# Editing a minibinder against an Alr4036 family FMN-binding protein

A phenylalanine on a short target helix marked this site, with a histidine and arginines nearby and a neighboring helix presenting small, nonpolar side chains. The target was a pyridoxamine 5'-phosphate oxidase Alr4036 family FMN-binding domain-containing protein from Schizophyllaceae, possibly a single domain of it. All structures and binding outcomes here were computational estimates, not measurements.

Target sequence: MEAPQWKTSIAHTLSKSPSVANRMLQLSSLDASDPSRPYIRSFFFHSFVSAATYPSHPVLVAPVDMRTPKLAHLLAHPRIRLSWHLPDAGEQYHIAGTVAILPTPQDTLYPHYAFAIRRPEANSGLRALADEEFDWEKLREEVYHSLDARQRKSFASRRLPGSSIPAEEASSLEDSSEVEEHAAQSNMGLVVIDPAEVEVLEMEEWPSTRRTRFWRSRDGSWESELLV

Starting 89-residue minibinder: MSEMEEDLKDAIEFAKAFKKKGFSDKEIKEILKPFLRKVLGDKGIKEAKEFRKNLVKKLKKSDMSEKDKKFVLEIFDEFFKELIKEKKQ

Co-folded model of the target and the binder:
């Protein structure tokens, strides 16, 4: 089986345009207690992950701060949509799928957060990864160490993500210690996104655009159609 | 341990752990319903009733307060009402 065309296209664009801006995902979620209230969150894309025997069903991986109160949104409503703008290539991707959260194995809620990974759906990339005994903790550690020092220190910050920072503390975000670094690594989890539908808009020659939709059929294969 | 026994243990431990992390009761209800959907959604009403019976037994043996035991059963019963409606369609 071969990787889906949409994944190969994104990977090609990222290899030609390695800018950090090309790795920012905008993900929608719903309020845990009120699904009429949508939210948008930003994630920094790290990598595609697929089983060696099942490259046709990659998942997307990005770090997340396990201390954010917004995790309740994703746990209660794991169906999400994301937007991925690749401006240097004139491409925009919309991806619909489901999310799982993967914390450090020492988290007492690991069995719940990682349920979709522990008991994956049949005919899925997550099932194939489970069958290969994929080492998710090793990946989580690799993701942490791929971050720059400022990104890593944000996971050690005493303030919750999105809170204000007094001016006198702004410089301390650049300080580090082994204790703070160990805590930071423990505060980082992974968002694992299992895509089901992908739409790409190619805008290289406006008003001439091309829009293609890809989706997973019931037998697990990817189908596509050109849209207006 | 059987799959049902593991799922019963998980249901109780998840409710306790989310409460300890400071999630509200309303948030915990919405977080645990997808878990129940995954473990019971493909099963029949008889199997869901058996799950409840064993949940009650396991809660009686737990160290949870009576208020918290009632809360866990409320979550299951709300899910069960949804399951019944779906099976009628």
């Amino acid at each position: 089986m071969e990787a889906p065309q949409w994944k190969t296209s994104i990977a090609h664009t990222l290899s030609k345009s390695p800018s950090v801006a090309n790795r920012m995902l905008q993900l929608s979620s719903l309020d845990a207690s009120d699904p009429s209230r949508p939210y948008i969150r930003s994630f920094f894309f790290h990598s595609f992950v697929s089983a060696a025997t099942y490259p046709s069903h990659p998942v997307l991986v990005a770090p997340v701060d396990m201390r954010t109160p917004k995790l309740a949104h994703l746990l209660a409503h794991p169906r999400i949509r994301l937007s991925w703008h690749l401006p240097d290539a004139g491409e925009q991707y919309h991806i619909a799928g489901t999310v799982a959260i993967l914390p450090t194995p020492q988290d007492t809620l690991y069995p719940h957060y990682a349920f979709a990974i522990r008991r994956p759906e049949a005919n899925s990339g997550l099932r194939a990864l489970a069958d290969e005994e994929f080492d998710w903790e090793k990946l989580r550690e690799e993701v942490y160490h791929s971050l720059d020092a400022r990104q890593r220190k944000s996971f050690a910050s005493r303030r919750l993500p999105g809170s204000s920072i007094p001016a006198e503390e702004a410089s301390s975000l650049e300080d580090s210690s082994e204790v703070e670094e160990h805590a930071a690594q423990s505060n980082m989890g992974l968002v694992v996104i299992d895509p089901a539908e992908v739409e790409v808009l190619e805008m290289e020659e406006w008003p001439s655009t091309r829009r293609t939709r890809f989706w997973r059929s019931r037998d697990g294969s990817w189908e596509s159609e050109l849209l207006v | 341990m059987s799959e049902m026994e593991e799922d019963l243990k998980d249901a109780i431990e998840f409710a306790k752990a989310f409460k300890k992390k400071g999630f509200s009761d309303k948030e915990i209800k919405e977080i645990l319903k997808p878990f129940l959907r995954k473990v019971l959604g493909d099963k029949g009403i008889k199997e869901a009733k058996e799950f409840r019976k064993n949940l009650v037994k396991k809660l009686k043996k737990s160290d949870m307060s009576e208020k918290d035991k009632k809360f866990v059963l409320e979550i299951f019963d709300e899910f069960f009402k949804e399951l019944i409606k779906e099976k009628k369609q």

In the starting model, binder helix 1 ran along target Leu109, Pro111 and His112 and formed salt bridges with target Arg118 and Arg119. Helix 2 covered target Ala72, Leu75, Ala76 and Phe115. Each round edited the current lead, the best binder so far, and was compared with it.

## p.Pro34Asn/p.Lys81Glu

This pair outperformed the starting design in silico and became the current lead. In binder helix 2, Pro34 had rested against target Ala76. Asn34 kept that contact, reached target Pro78 and hydrogen-bonded to the target backbone at Leu75, which proline cannot do as a donor. Binder position 81, in helix 4, had no stable target contact either way. Asparagine was therefore the likelier contributor, though neither edit was tested alone.

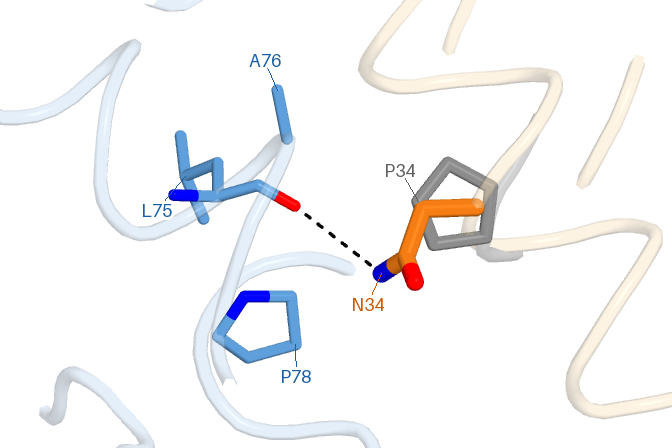
Close-up of p.Pro34Asn, with the old side chain gray, the new one orange and target Leu75, Ala76 and Pro78 blue. These views use one predicted model apiece and draw its polar contacts as dashes; the discussion ignores those that don't recur across predictions.

## p.Lys21Ile

The calculation disfavored p.Lys21Ile, in binder helix 1. Lysine had lain against target Leu109 while forming a salt bridge with target Asp107. Isoleucine kept only the nonpolar contact, suggesting that this loop suited a long side chain with a charged tip.

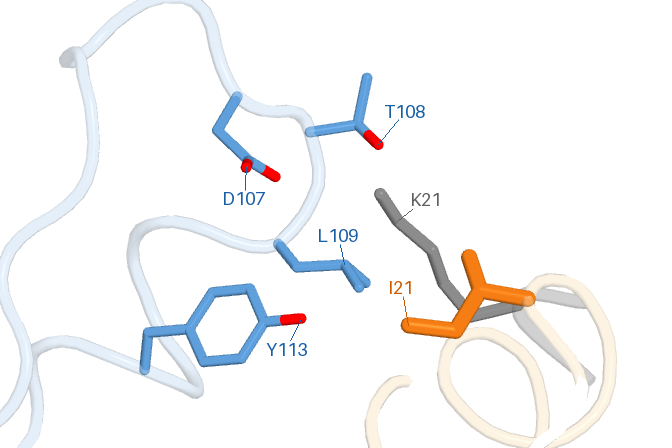
The p.Lys21Ile edit beside target Asp107, Thr108, Leu109 and Tyr113.

## p.Lys21Tyr/p.Asn34Tyr

Tyrosines at binder positions 21 and 34 were expected to reduce affinity sharply. The binder could no longer be placed reliably, so its new contacts were unknown. Losing the lysine's charge near target Asp107 or the asparagine's bond to target Leu75 might have contributed, as might the added bulk.

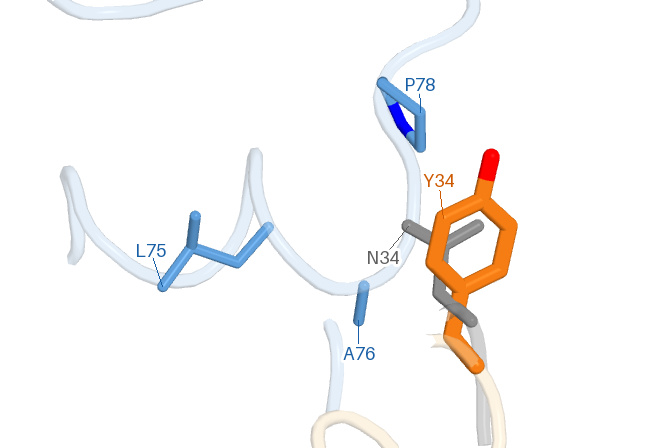
The p.Asn34Tyr edit near target Leu75, Ala76 and Pro78.

## p.Lys21Glu/p.Phe35Ile

Together, these edits underperformed the current lead in silico. Binder Glu21 stayed against target Leu109 and hydrogen-bonded to Thr108, but replaced the Asp107 salt bridge with a potentially repulsive like charge. In helix 2, binder Ile35 retained target Phe115 but lost His112. Contacts also shifted elsewhere, and the round did not separate the two effects.

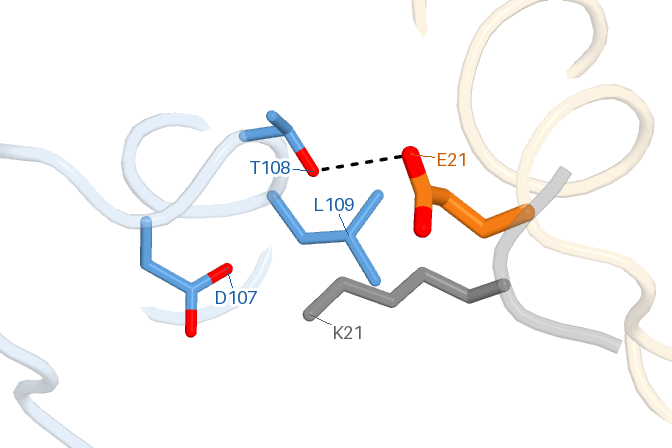
The p.Lys21Glu edit with target Asp107, Thr108 and Leu109.

## p.Lys26Tyr/p.Glu30Val

The calculation strongly disfavored this pair in binder helix 2. Tyr26 touched target Ser33, as lysine had, while position 30 moved from target Ala32 to Ala76. Binder Asn34 lost its contacts with target Ala76 and Pro78, so valine may have intruded on its neighbor, although tyrosine could also have been costly.

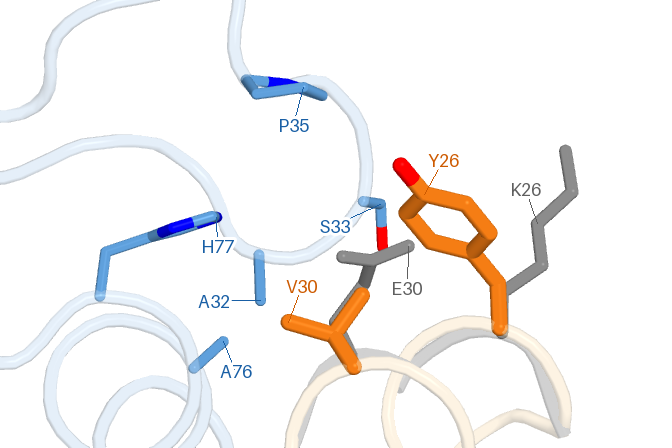
The p.Lys26Tyr/p.Glu30Val edits near target Ala32, Ser33 and Ala76.

## p.Lys26Gln

With p.Lys26Gln, predicted affinity was essentially unchanged, and the current lead stayed. Glutamine met target Ser33 just as lysine had, suggesting that this binder position did not need a positive charge.

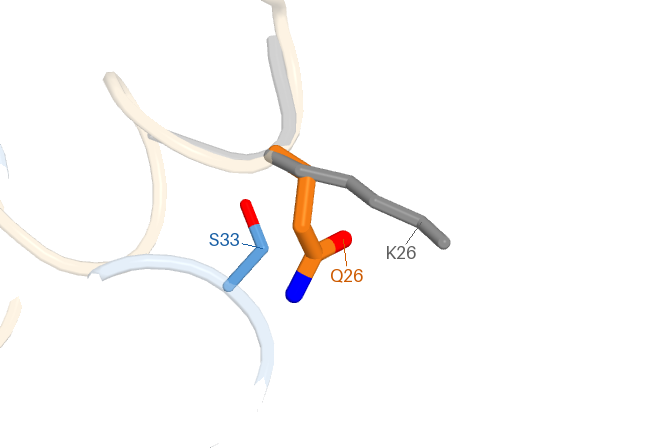
The p.Lys26Gln edit next to target Ser33.

## p.Phe35Ile

On its own, p.Phe35Ile was expected to reduce affinity. Binder Phe35 had spanned target His112 and Phe115, whereas isoleucine reached only Phe115. Binder Glu3 also stopped resting against target Arg119. A broad aromatic face probably fitted the target's rings better than a shorter, branched side chain.

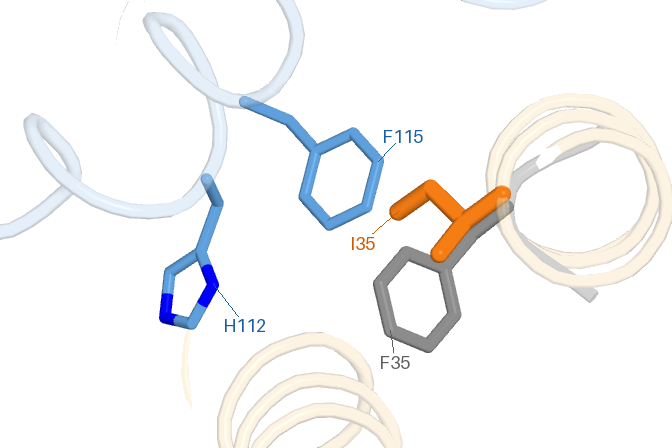
The p.Phe35Ile edit with target His112 and Phe115.

## p.Lys26Trp

Tryptophan at binder position 26 underperformed in silico. It kept the contact with target Ser33 and added a hydrogen bond to that residue's backbone, so the contacts did not explain the decline.

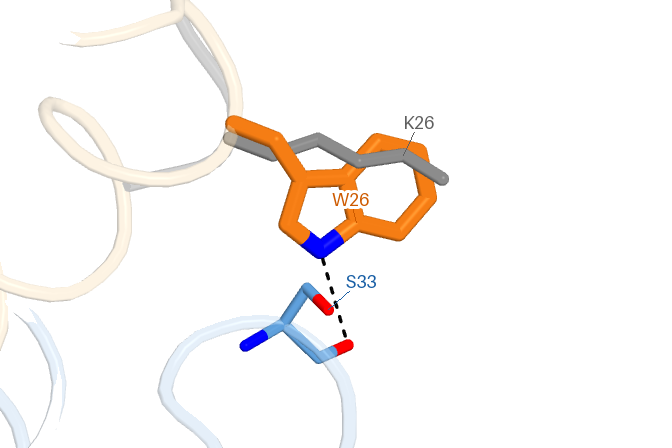
The p.Lys26Trp edit beside target Ser33.

## p.Lys38Trp

The calculation was indifferent to p.Lys38Trp, in binder helix 2, and it was not kept. Lysine had touched only target Phe115. Tryptophan also spread over target Ala116, Arg119, Pro120 and Glu121 and hydrogen-bonded to the Arg119 backbone. Meanwhile binder Lys21 lost its salt bridge to target Asp107, possibly offsetting the wider footprint.

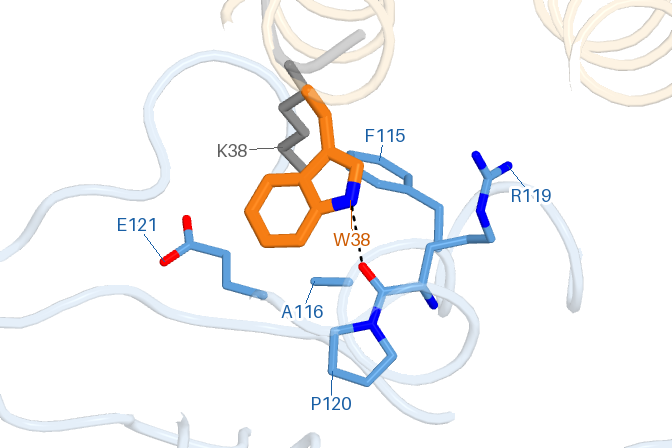
The p.Lys38Trp edit with target Phe115, Ala116, Arg119, Pro120 and Glu121.

## p.Ile31Glu/p.Asn34Phe

These helix 2 edits underperformed badly in silico, leaving no trustworthy model of the complex. Binder Ile31 had nestled among target Ala72, Leu75, Ala76 and His112, a largely nonpolar setting where burying a carboxylate would probably be costly. Phenylalanine also removed the side-chain hydrogen-bond donor at binder position 34. Either change could have been responsible.

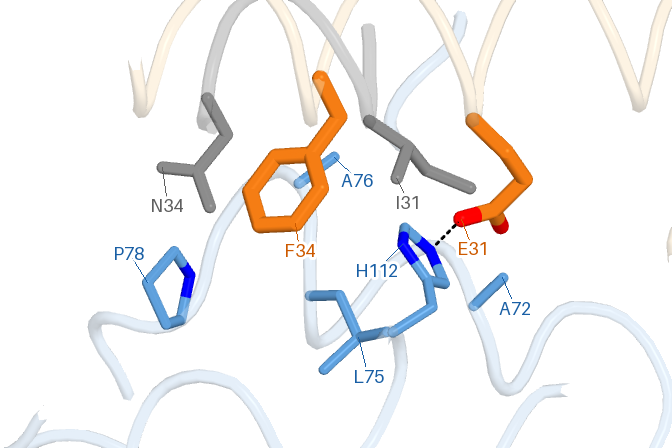
The p.Ile31Glu/p.Asn34Phe edits near target Ala72, Leu75, Ala76, Pro78 and His112.

## p.Asp10Leu

The p.Asp10Leu edit in binder helix 1 was expected to enhance affinity and was carried forward. Aspartate had formed a salt bridge with target Arg118. Leucine instead settled against target Pro111, His112 and Phe115, with a backbone hydrogen bond to His112. Binder Glu13 also gained contact with target His112. Covering these rings was apparently worth more than the lost charge pair.

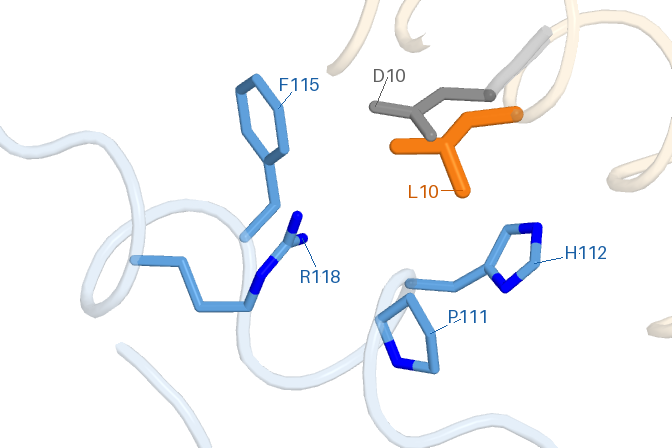
The p.Asp10Leu edit among target Pro111, His112, Phe115 and Arg118.

## p.Glu3Trp

At the start of binder helix 1, p.Glu3Trp was disfavored by the calculation. Glutamate had lain along target Arg119 and paired with its charge, while tryptophan found no lasting target contact. Unlike at position 10, giving up a salt bridge brought the new side chain no nonpolar partner, which probably explained the loss.

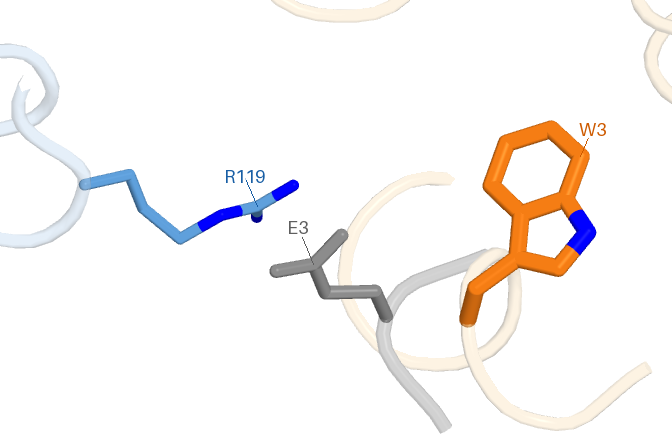
The p.Glu3Trp edit near target Arg119.

## p.Lys38Gln

Glutamine at binder position 38 outperformed lysine in silico, giving a new current lead. Both touched target Phe115, and binder Glu27 lost contact with target Ala32, so the contacts offered no clear reason. Removing positive charge near the target's arginines might have helped, but the equally uncharged tryptophan had brought no net gain.

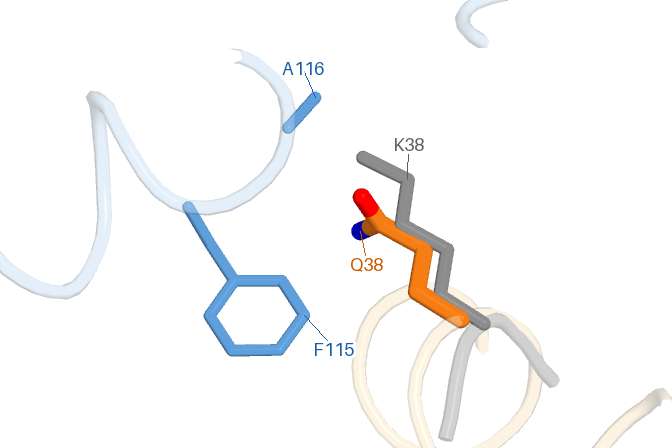
The p.Lys38Gln edit beside target Phe115 and Ala116.

## p.Leu10Phe/p.Asn34Phe

A large drop in affinity was predicted for these two phenylalanines. Binder Phe10 kept its contacts with target His112 but lost Phe115. Binder Phe34 retained only target Pro78, giving up Ala76 and the Leu75 hydrogen bond. The salt bridge from binder Glu6 to target Arg118 also disappeared. The rings may have been too bulky to seat well, though neither was tested alone.

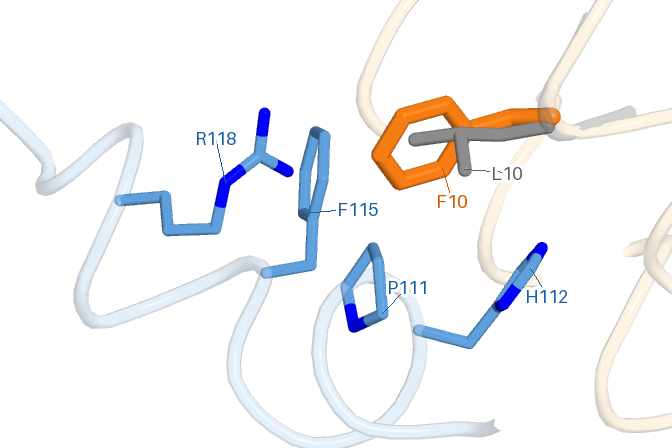
The p.Leu10Phe edit with target Pro111, His112, Phe115 and Arg118.

## p.Lys21Arg/p.Glu30Ala

The calculation favored this pair, which became the current lead. Binder Arg21 preserved lysine's interactions with target Asp107 and Leu109 and added hydrogen bonds to target Thr108 and Tyr113, as its branched guanidinium tip allows. Binder Glu30 had leaned on target Ala32, whereas alanine only grazed Ala32 and Ala76. Arginine's network was a plausible cause, but trimming position 30 could also have helped.

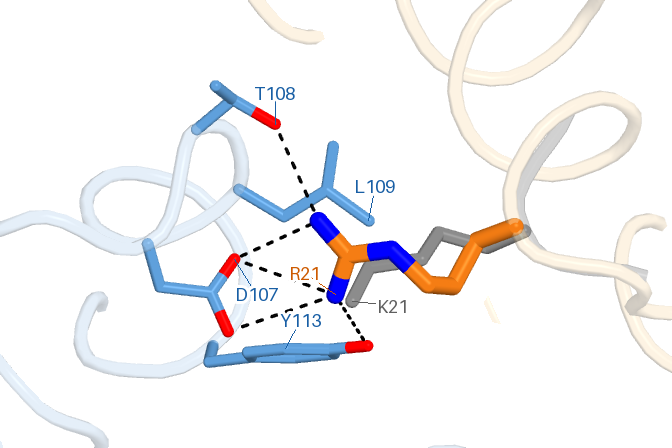
The p.Lys21Arg edit with target Asp107, Thr108, Leu109 and Tyr113.

## p.Leu8Ala

In binder helix 1, p.Leu8Ala was expected to reduce affinity. Neither residue touched the target consistently, yet binder Glu6 lost its salt bridges to target Arg118 and Arg119. Leucine may have supported the helix's position within the binder.

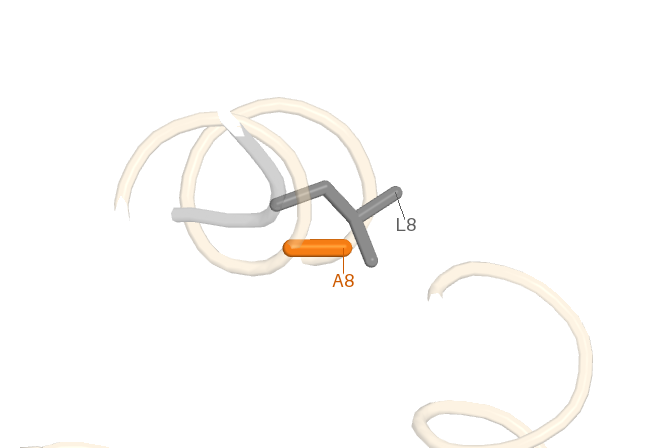
Close-up of p.Leu8Ala, with no target residue near enough to be drawn.

## p.Val39Ala

The p.Val39Ala edit in binder helix 2 performed about as well as the current lead in silico and was not adopted. Alanine still reached target Phe115, suggesting that valine's extra bulk added little.

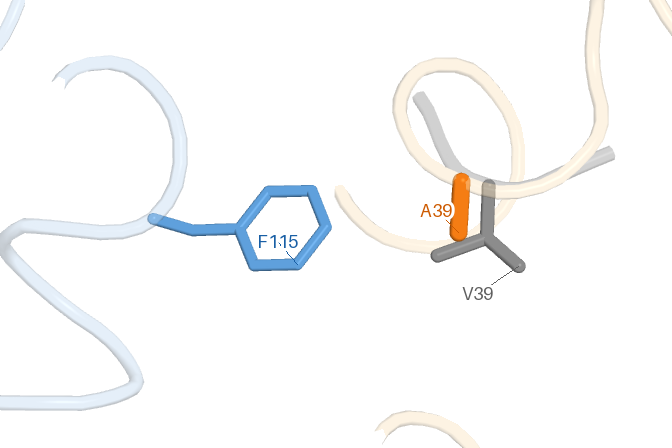
The p.Val39Ala edit next to target Phe115.

## Final design

The best design carried p.Asp10Leu/p.Lys21Arg/p.Glu30Ala/p.Pro34Asn/p.Lys38Gln/p.Lys81Glu. It far outperformed the start in silico, with a confidently predicted interface.

Final sequence: MSEMEEDLKLAIEFAKAFKKRGFSDKEIKAILKNFLRQVLGDKGIKEAKEFRKNLVKKLKKSDMSEKDKKFVLEIFDEFFEELIKEKKQ

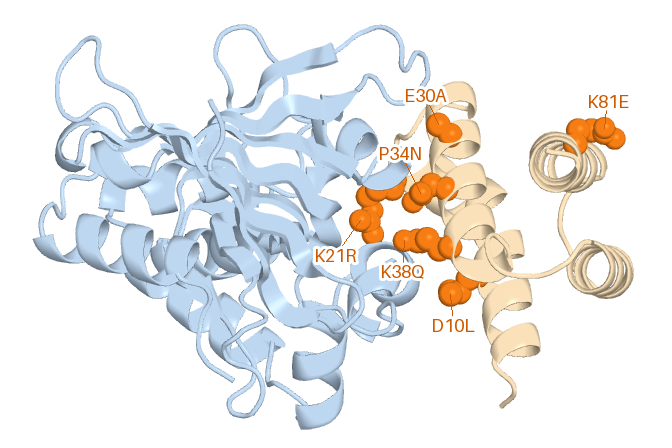
The final complex, with the target pale blue, the binder pale orange and side chains differing from the start shown as orange spheres.

## What the target wants from a binder

The predictions favored nonpolar cover over target His112 and Phe115, with leucine at binder position 10 and phenylalanine at 35, alongside binder Phe14 and Phe18. Binder Phe23 and Ile31 covered the patch around target Ala72 and Leu75.

Around this core, the favored design used specific polar partners: acids at binder positions 3, 6 and 7 for target Arg118 and Arg119, arginine at 21 for the Asp107 loop, and asparagine at 34 for the Leu75 backbone. Glutamine was preferred at binder position 38, while 26 tolerated glutamine and 39 tolerated alanine.

The calculations argued against tryptophan at binder positions 3 and 26, isoleucine at 21 and 35, and shrinking Leu8. Designs with an aromatic at 34, an acid at 21 or 31, or tyrosine at 26 with valine at 30 were also disfavored, though those changes appeared only in combinations.